# Fitting a minibinder to a PTS EIIB domain

How does a small helical protein hold on to a surface where greasy side chains sit beside positive charges? Covering a hydrophobic group is usually favorable, but covering a charge strips away its water, a cost that a suitable partner has to repay. The target here, a PTS EIIB type-1 domain-containing protein from Enterobacteriaceae, poses both problems at one site. The binder is a 94-residue minibinder.

Target sequence: MNELKQADIDRLIERVGGRDNIATVSHCITRLRFVLRQPANARLKEIEQLPMVKGCFTNAGPFQMVIGTEVGDYYKAQLDATGKAHTDKEQAKKPLVRT

Starting binder sequence: SELRRRRKFNKNADFVIRQSKKFQKKTGIPIDIKKVKKEMKRLKRVAKKKGVDAAIKELEVFLKNMVKKLGPDKNQDVIDLKDHLRDIIIILKN

Predicted structure:
Amino acid sequence: MNELKQADIDRLIERVGGRDNIATVSHCITRLRFVLRQPANARLKEIEQLPMVKGCFTNAGPFQMVIGTEVGDYYKAQLDATGKAHTDKEQAKKPLVRT
Amino acid sequence: SELRRRRKFNKNADFVIRQSKKFQKKTGIPIDIKKVKKEMKRLKRVAKKKGVDAAIKELEVFLKNMVKKLGPDKNQDVIDLKDHLRDIIIILKN
Repeated sequence: MNELKQADIDRLIERVGGRDNIATVSHCITRLRFVLRQPANARLKEIEQLPMVKGCFTNAGPFQMVIGTEVGDYYKAQLDATGKAHTDKEQAKKPLVRT
Repeated sequence: SELRRRRKFNKNADFVIRQSKKFQKKTGIPIDIKKVKKEMKRLKRVAKKKGVDAAIKELEVFLKNMVKKLGPDKNQDVIDLKDHLRDIIIILKN
């Protein structure tokens, strides 16, 4: 199981084209999803080198990364680092653990 | 190592069972949970006896059939479970 590191959160932001290139962040059971303003700025080979990224999908809209069972932790970390939100206030109502 | 790979396989097999149960409880769409549990148990034995790669091949066939049985992409819960089932193979091969 990969330990979540802030450096990897920051690297992912850089490699998808920076904070301003991320319009929204969401996730599913195993995937982290970014809607990117300029999808062409995503540096796919460098993104796939990150230890938590098991694969990438760029077809059919959002930029998607297979993370696995720990995706929720990465989602929260990405929201905190980017200041972006899916605008789903229900997720913001849940108790957050500062870890 | 093969032991690390077996542990990873077993963890992901259990995860499929848990997510299938959550999906059925949340959506009411039926999944044969007994069949899923039985197949995951069998595949854990295949991984132990024949190796993790053999178990992954059989798991892929089973999970593809589960995706087909879920039917069309009616809502986000169906899409998310299908993505999860497809991702398991990616995770295990990584």

The target's strands present Arg31, Arg33, Lys54, Phe57 and Val66, and its loops add Met1, Cys28, Ile29, Thr30, Gly68 and Thr69. The binder meets them mainly with helices 1 and 4.

All the structures and binding outcomes that follow come from computation, and none has been measured. Each variant makes one substitution in the incumbent, meaning the best binder design so far.

## Helix 1 and the start of helix 4

Could Lys11His, in helix 1, weaken the interaction with the target? That is unlikely, as it is predicted to strengthen it. The lysine only grazes the target's Met1 and Thr69, whereas the histidine rests against both and forms a hydrogen bond to Thr69. A compact ring with polar nitrogens plausibly suits this spot better than a long, flexible chain does. This variant becomes the incumbent.

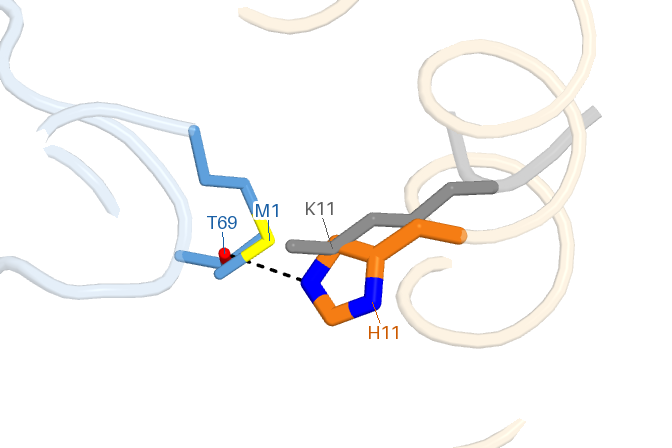
Lys11His is shown beside target Met1 and Thr69, with the old side chain in gray, the new one in orange and target residues in blue. These views use one predicted model apiece and draw its polar contacts as dashes; a bond that most other predictions lack is treated as absent in the text.

Is the binder worse than the incumbent after Asp80Met, in helix 4? Yes, it is predicted to bind less well. The aspartate forms a salt bridge with target Arg33, while the methionine merely brushes target Ile29. A glancing hydrophobic contact appears to be a poor trade for a charge pair, and Asp80 stays.

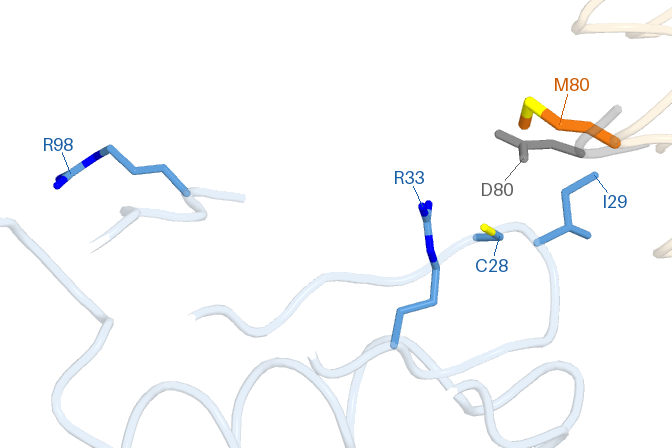
Asp80Met is shown with target Cys28, Ile29, Arg33 and Arg98.

Suppose we introduce Gln76Ile, earlier in helix 4. What happens to binding? It is expected to stay put. The glutamine only just reaches target Arg33, and the isoleucine makes no lasting contact. There seems to be little to lose here and nothing for a hydrophobic group to cover, so the incumbent stands.

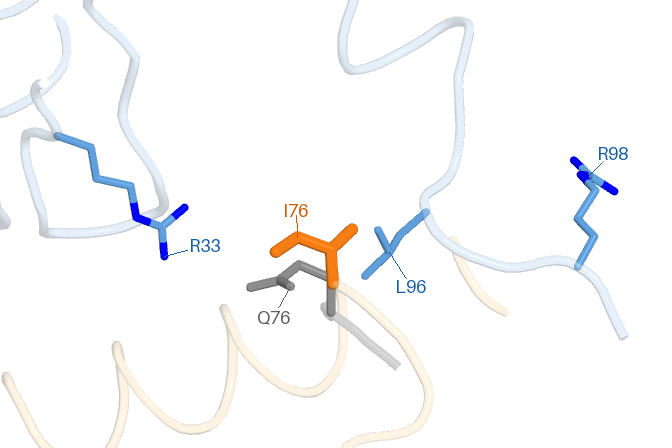
Gln76Ile appears with target Arg33, Leu96 and Arg98.

Is the effect of Gln19Arg, in helix 1, on affinity positive, negative or null? The predicted effect is negative. Both side chains lie against target Ile29, so the contacts alone do not explain the loss. The arginine may be too large for the space, or its charge may be unwelcome near an already positive site. Gln19 is kept.

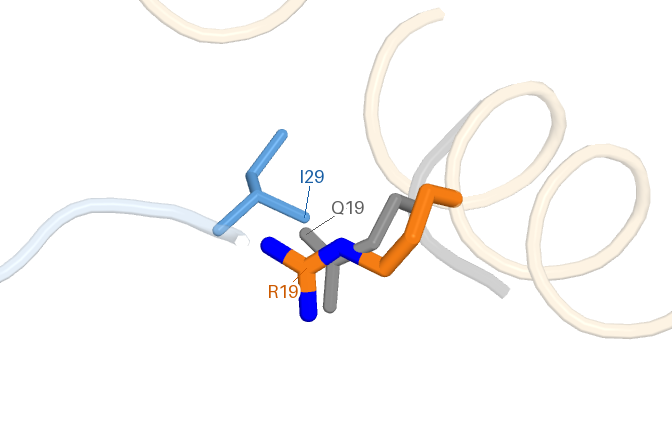
Gln19Arg is drawn next to target Ile29.

Assume Gln76Met is introduced. Is binding predicted to drop? No, it is predicted to stay level. Methionine is longer and more flexible than isoleucine, yet it too gives up the faint contact with target Arg33 and finds no steady replacement. That contact evidently counts for little, and the incumbent is unchanged.

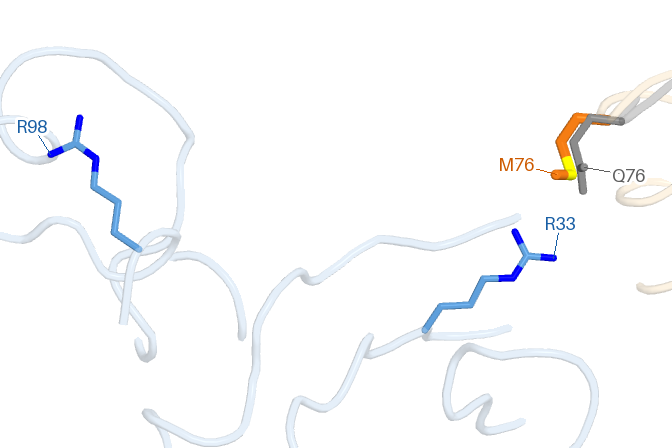
Gln76Met is shown with target Arg33 and Arg98.

Could Phe15Thr, in helix 1, weaken the interaction? Yes, the prediction is that it does. The phenylalanine ring lies across target Ile29 and Thr69, while the much shorter threonine has no stable contact with the target. The likely cost is the nonpolar surface that the ring shields from water. Phe15 remains.

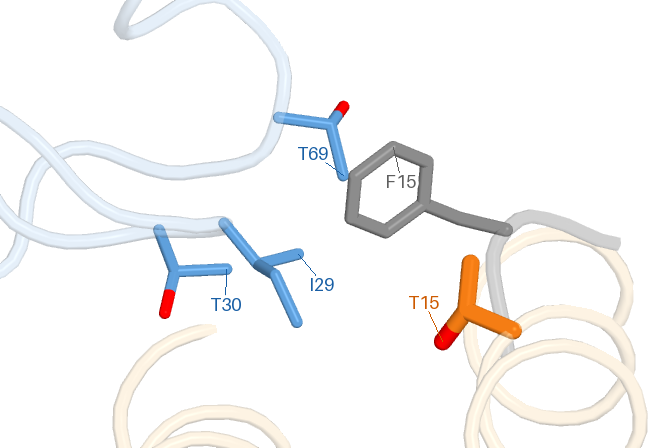
Phe15Thr appears with target Ile29, Thr30 and Thr69.

Does Gln19Tyr make a worse binder than the incumbent? Yes, a far worse one in the prediction. Tyrosine sits against target Ile29 just as glutamine does, so no lost contact accounts for the fall. Since neutral tyrosine and charged arginine both do harm, bulk is a more economical explanation than charge, though it remains an inference. The binder keeps its glutamine.

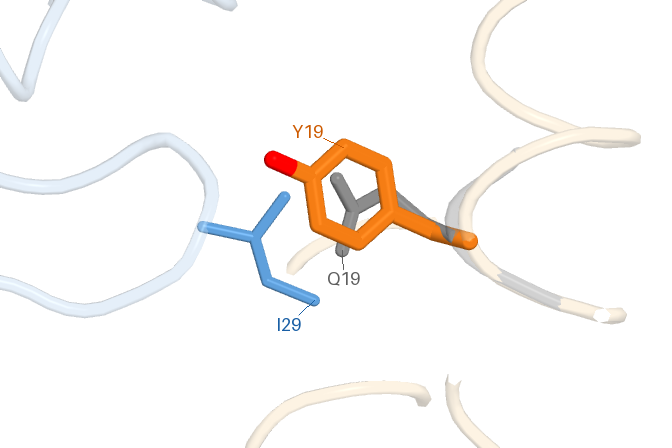
Gln19Tyr is drawn beside target Ile29.

## Around the target's Ile29 loop and its neighboring arginines

What happens to binding if we introduce Asp87Asn, in helix 4? Predicted binding decreases sharply. The aspartate forms a salt bridge with target Arg31 and a hydrogen bond to target Thr30, and it nestles against both of them and target Val66. With asparagine, the binder can no longer be placed reliably on the target. The two side chains are almost the same size and shape, which points to the negative charge as the feature that matters. Asp87 stays.

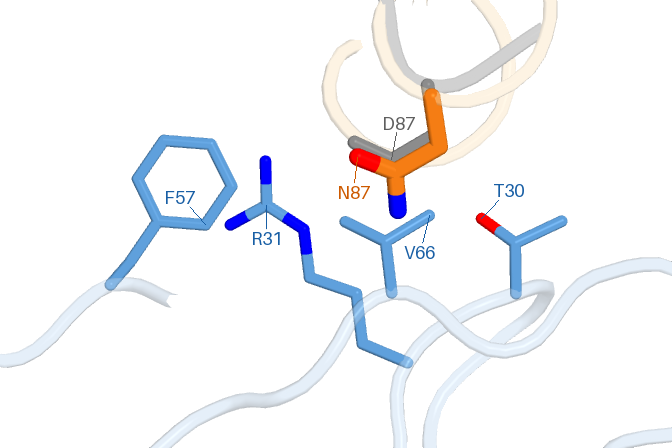
The Asp87Asn variant is laid onto the earlier design's pose, with target Thr30, Arg31, Phe57 and Val66.

Is the effect of Asp80Ser on affinity positive, negative or null? It is computed to be negative. The salt bridge to target Arg33 disappears, leaving only a light touch on target Ile29. Small, polar serine and large, nonpolar methionine both fall short, so their shared lack of a negative charge is the probable cause. The incumbent holds.

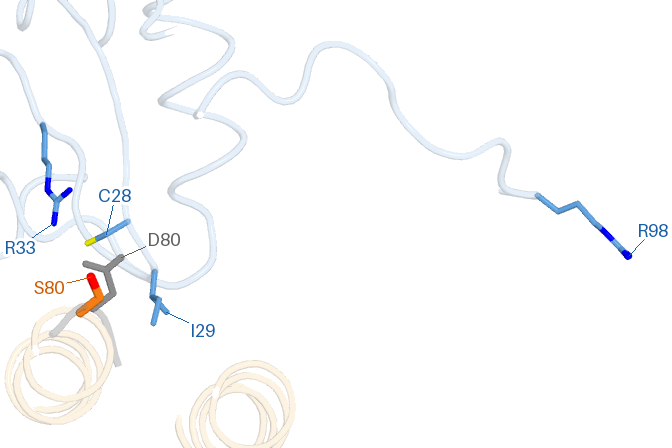
Asp80Ser is shown with target Cys28, Ile29, Arg33 and Arg98.

Assume Phe15Arg is introduced. Is binding predicted to drop? Yes, and steeply. The incumbent sets its ring on target Ile29 and Thr69, but this variant yields no trustworthy bound arrangement from which to read contacts. Arginine has the reach that threonine lacks, so length alone seems insufficient, and the position probably needs a broad hydrophobic face. Phe15 is retained.

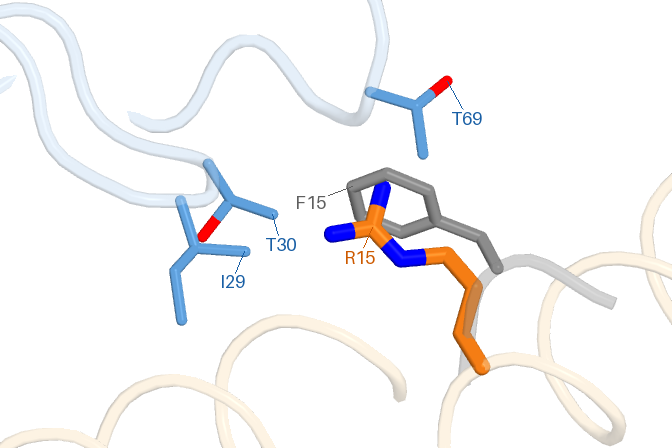
Phe15Arg appears with target Ile29, Thr30 and Thr69.

Could Gln76Glu weaken the interaction? Probably not, since modelled binding stays similar. A marginal contact with target Arg33 gives way to an equally marginal one with target Lys94. An acid might look attractive near so many basic residues, but this one forms no salt bridge, and being nearby apparently earns nothing. The substitution is not carried forward.

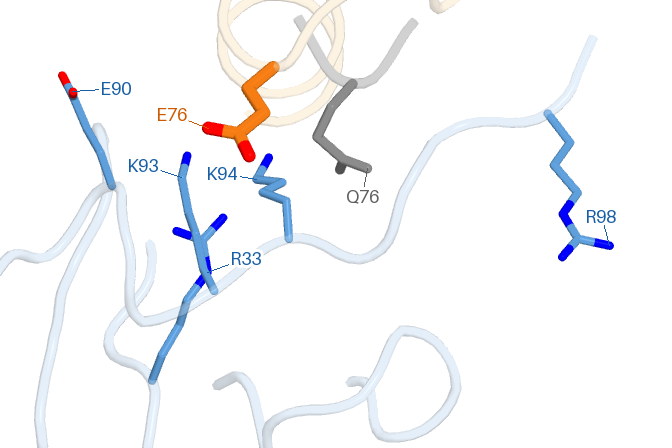
Gln76Glu is drawn with target Arg33, Glu90, Lys93, Lys94 and Arg98.

Is the binder worse than the incumbent after Leu81Phe, in helix 4? No, it is predicted to bind better. Leucine and phenylalanine each only skim target Ile29, so the contacts leave the gain unexplained. The larger ring may fill space within the binder and steady the helices that face the target. This variant, carrying both His11 and Phe81, becomes the incumbent.

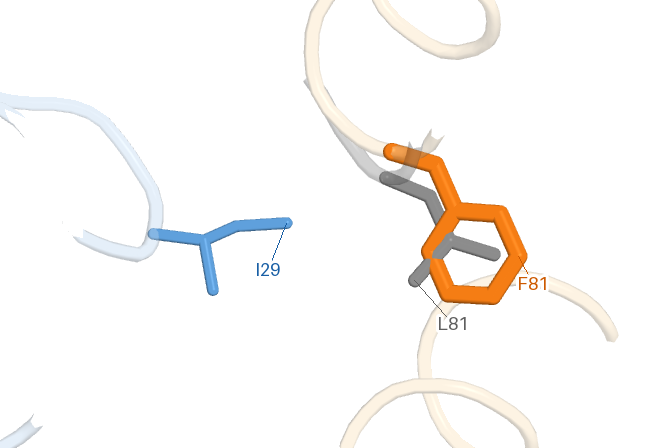
Leu81Phe is shown beside target Ile29.

## The middle and end of helix 4

Suppose we introduce Ile91Asn, near the end of helix 4. What happens to binding? It is predicted to decrease greatly. The isoleucine fits snugly against target Thr30, Val66 and Gly68, whereas the asparagine has only tenuous contacts with target Lys54, Ile67, Gly68 and Thr69. A branched hydrocarbon is a natural partner for valine, and an amide that prefers water presumably cannot fill that role. Ile91 stays.

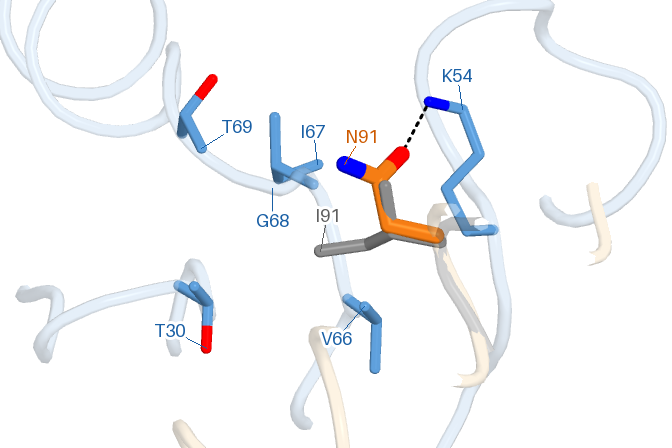
Ile91Asn appears with target Thr30, Lys54, Val66, Ile67, Gly68 and Thr69.

Is the effect of Asp83Ala, midway along the helix, on affinity positive, negative or null? The predicted effect is null. The aspartate leans on target Arg31 and forms a salt bridge with it, while the alanine scarcely reaches target Thr30 and Arg31. The binder's Asp87 pairs with the same arginine, which may make this bridge dispensable. A salt bridge in a structure does not by itself show that a residue is needed. With nothing gained, the incumbent keeps Asp83.

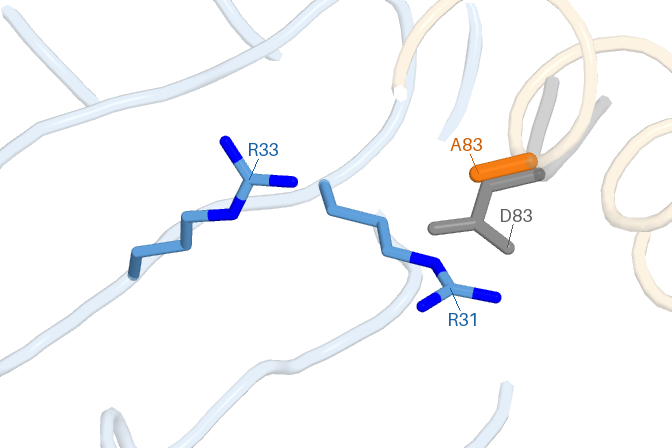
Asp83Ala is shown with target Arg31 and Arg33.

Assume Ile88Thr is introduced in the same helix. Is binding predicted to drop? No, it is predicted to rise. Neither residue keeps up any contact with the target, so the interface offers no direct explanation. Threonine is branched like isoleucine but smaller and more polar, and it might alter how helix 4 settles against the rest of the binder. Thr88 joins His11 and Phe81 in the new incumbent.

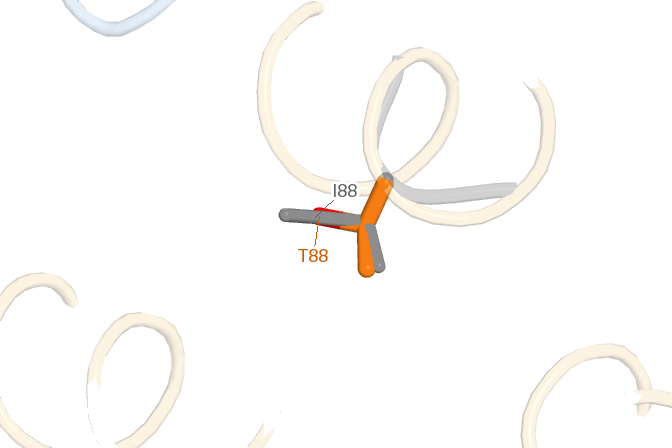
Ile88Thr is shown with no target residue close enough to be drawn.

Could Ile90Ser, farther along helix 4, weaken the interaction? Yes, it is expected to. The isoleucine rests on target Lys54, a residue with a long hydrocarbon stem beneath its charge, and the serine loses hold of the target altogether. The binder's Asp87 also stops packing against target Thr30, which suggests that removing this support disturbs the fit a helical turn away. Ile90 is kept.

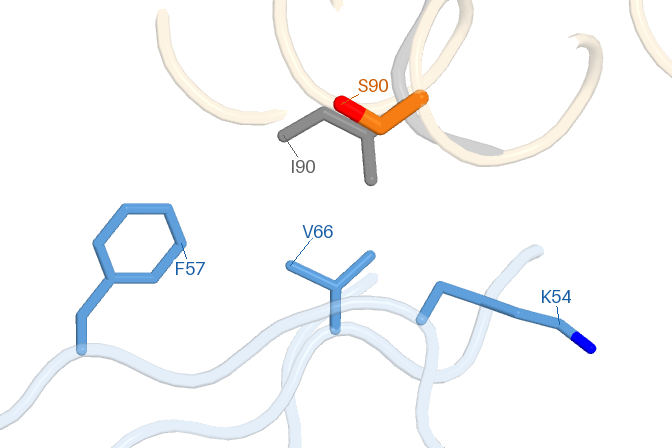
Ile90Ser is drawn with target Lys54, Phe57 and Val66.

## The binding face and its surroundings

Does Asp73Ser, in the loop before helix 4, make a worse binder than the incumbent? No, it is predicted to bind about the same. Neither aspartate nor serine engages the target in a sustained way, and both are small polar residues that sit comfortably in loops. An acid with no partner across the interface seems to add little. The incumbent stands.

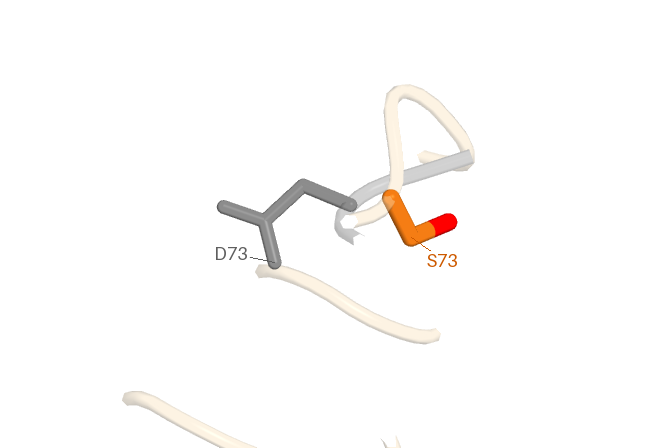
Asp73Ser appears with no target residue near enough to be drawn.

What happens to binding if we introduce Asp87Pro? Computed binding falls a long way. Proline cannot supply the aspartate's salt bridge to target Arg31 or its side-chain hydrogen bond to target Thr30, and no dependable complex emerges. It may also distort helix 4, but asparagine is very damaging here too, so losing the carboxylate may be explanation enough. Asp87 remains.

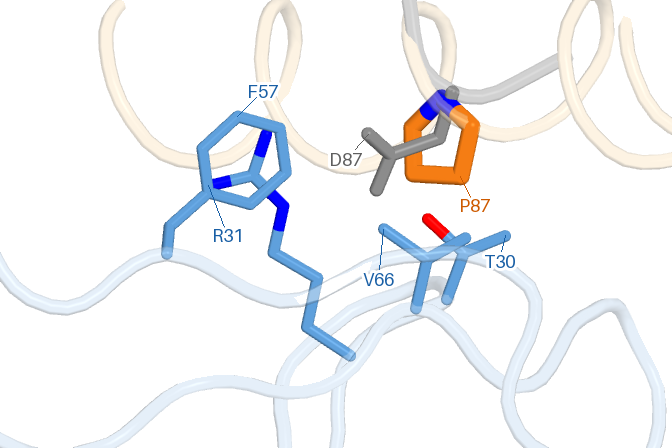
The Asp87Pro variant is laid onto the earlier design's pose, with target Thr30, Arg31, Phe57 and Val66.

Is the effect of Glu39Arg, in helix 2, on affinity positive, negative or null? It is predicted to be null. Neither side chain has a persistent contact with the target, which probably explains why even a charge reversal is tolerated. Elsewhere, the binder's Ile90 picks up a contact with target Phe57, to no evident benefit. The substitution is left out.

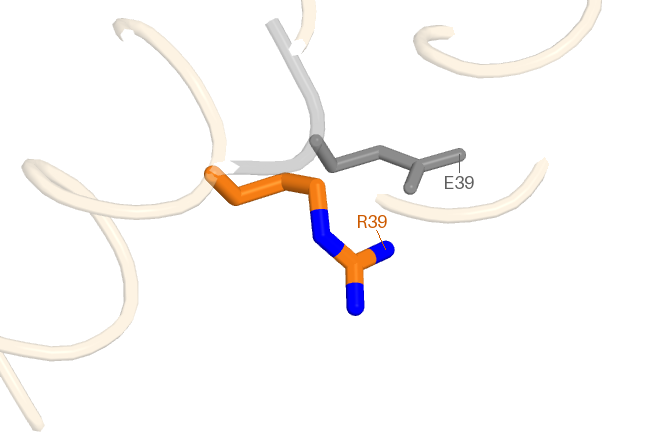
Glu39Arg is shown with no target residue within drawing distance.

## The whole interface

The best design overall carries Lys11His, Leu81Phe and Ile88Thr. It is predicted to bind far better than the starting design, and its interface is modelled with confidence.

Final binder sequence: SELRRRRKFNHNADFVIRQSKKFQKKTGIPIDIKKVKKEMKRLKRVAKKKGVDAAIKELEVFLKNMVKKLGPDKNQDVIDFKDHLRDTIIILKN

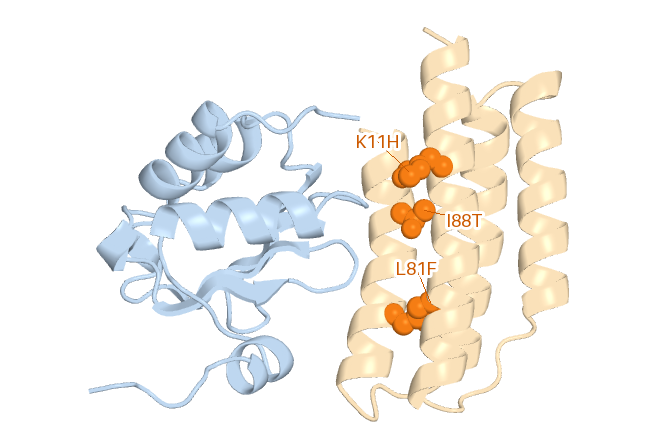
The final complex is shown with the target in pale blue, the binder in pale orange and the side chains that differ from the start as orange spheres.

What, then, does this target want from a binder? The predictions favor acids placed precisely against its arginines: above all the binder's Asp87, which meets target Arg31 and Thr30, and then its Asp80, which pairs with target Arg33. Around these they favor substantial hydrophobic side chains, with binder Phe15 over target Ile29 and Thr69, binder Ile91 against target Val66, and binder Ile90 along target Lys54.

At binder position 11 they prefer histidine, which hydrogen-bonds to target Thr69, over lysine. They also prefer phenylalanine at 81 and threonine at 88, for reasons the contacts do not reveal. Binder positions 39, 73, 76 and 83 tolerate the substitutions tried.

The predictions argue against removing the charge at binder positions 80 or 87, putting proline at 87, enlarging Gln19 to arginine or tyrosine, and exchanging the hydrophobic side chains at 15, 90 or 91 for polar ones.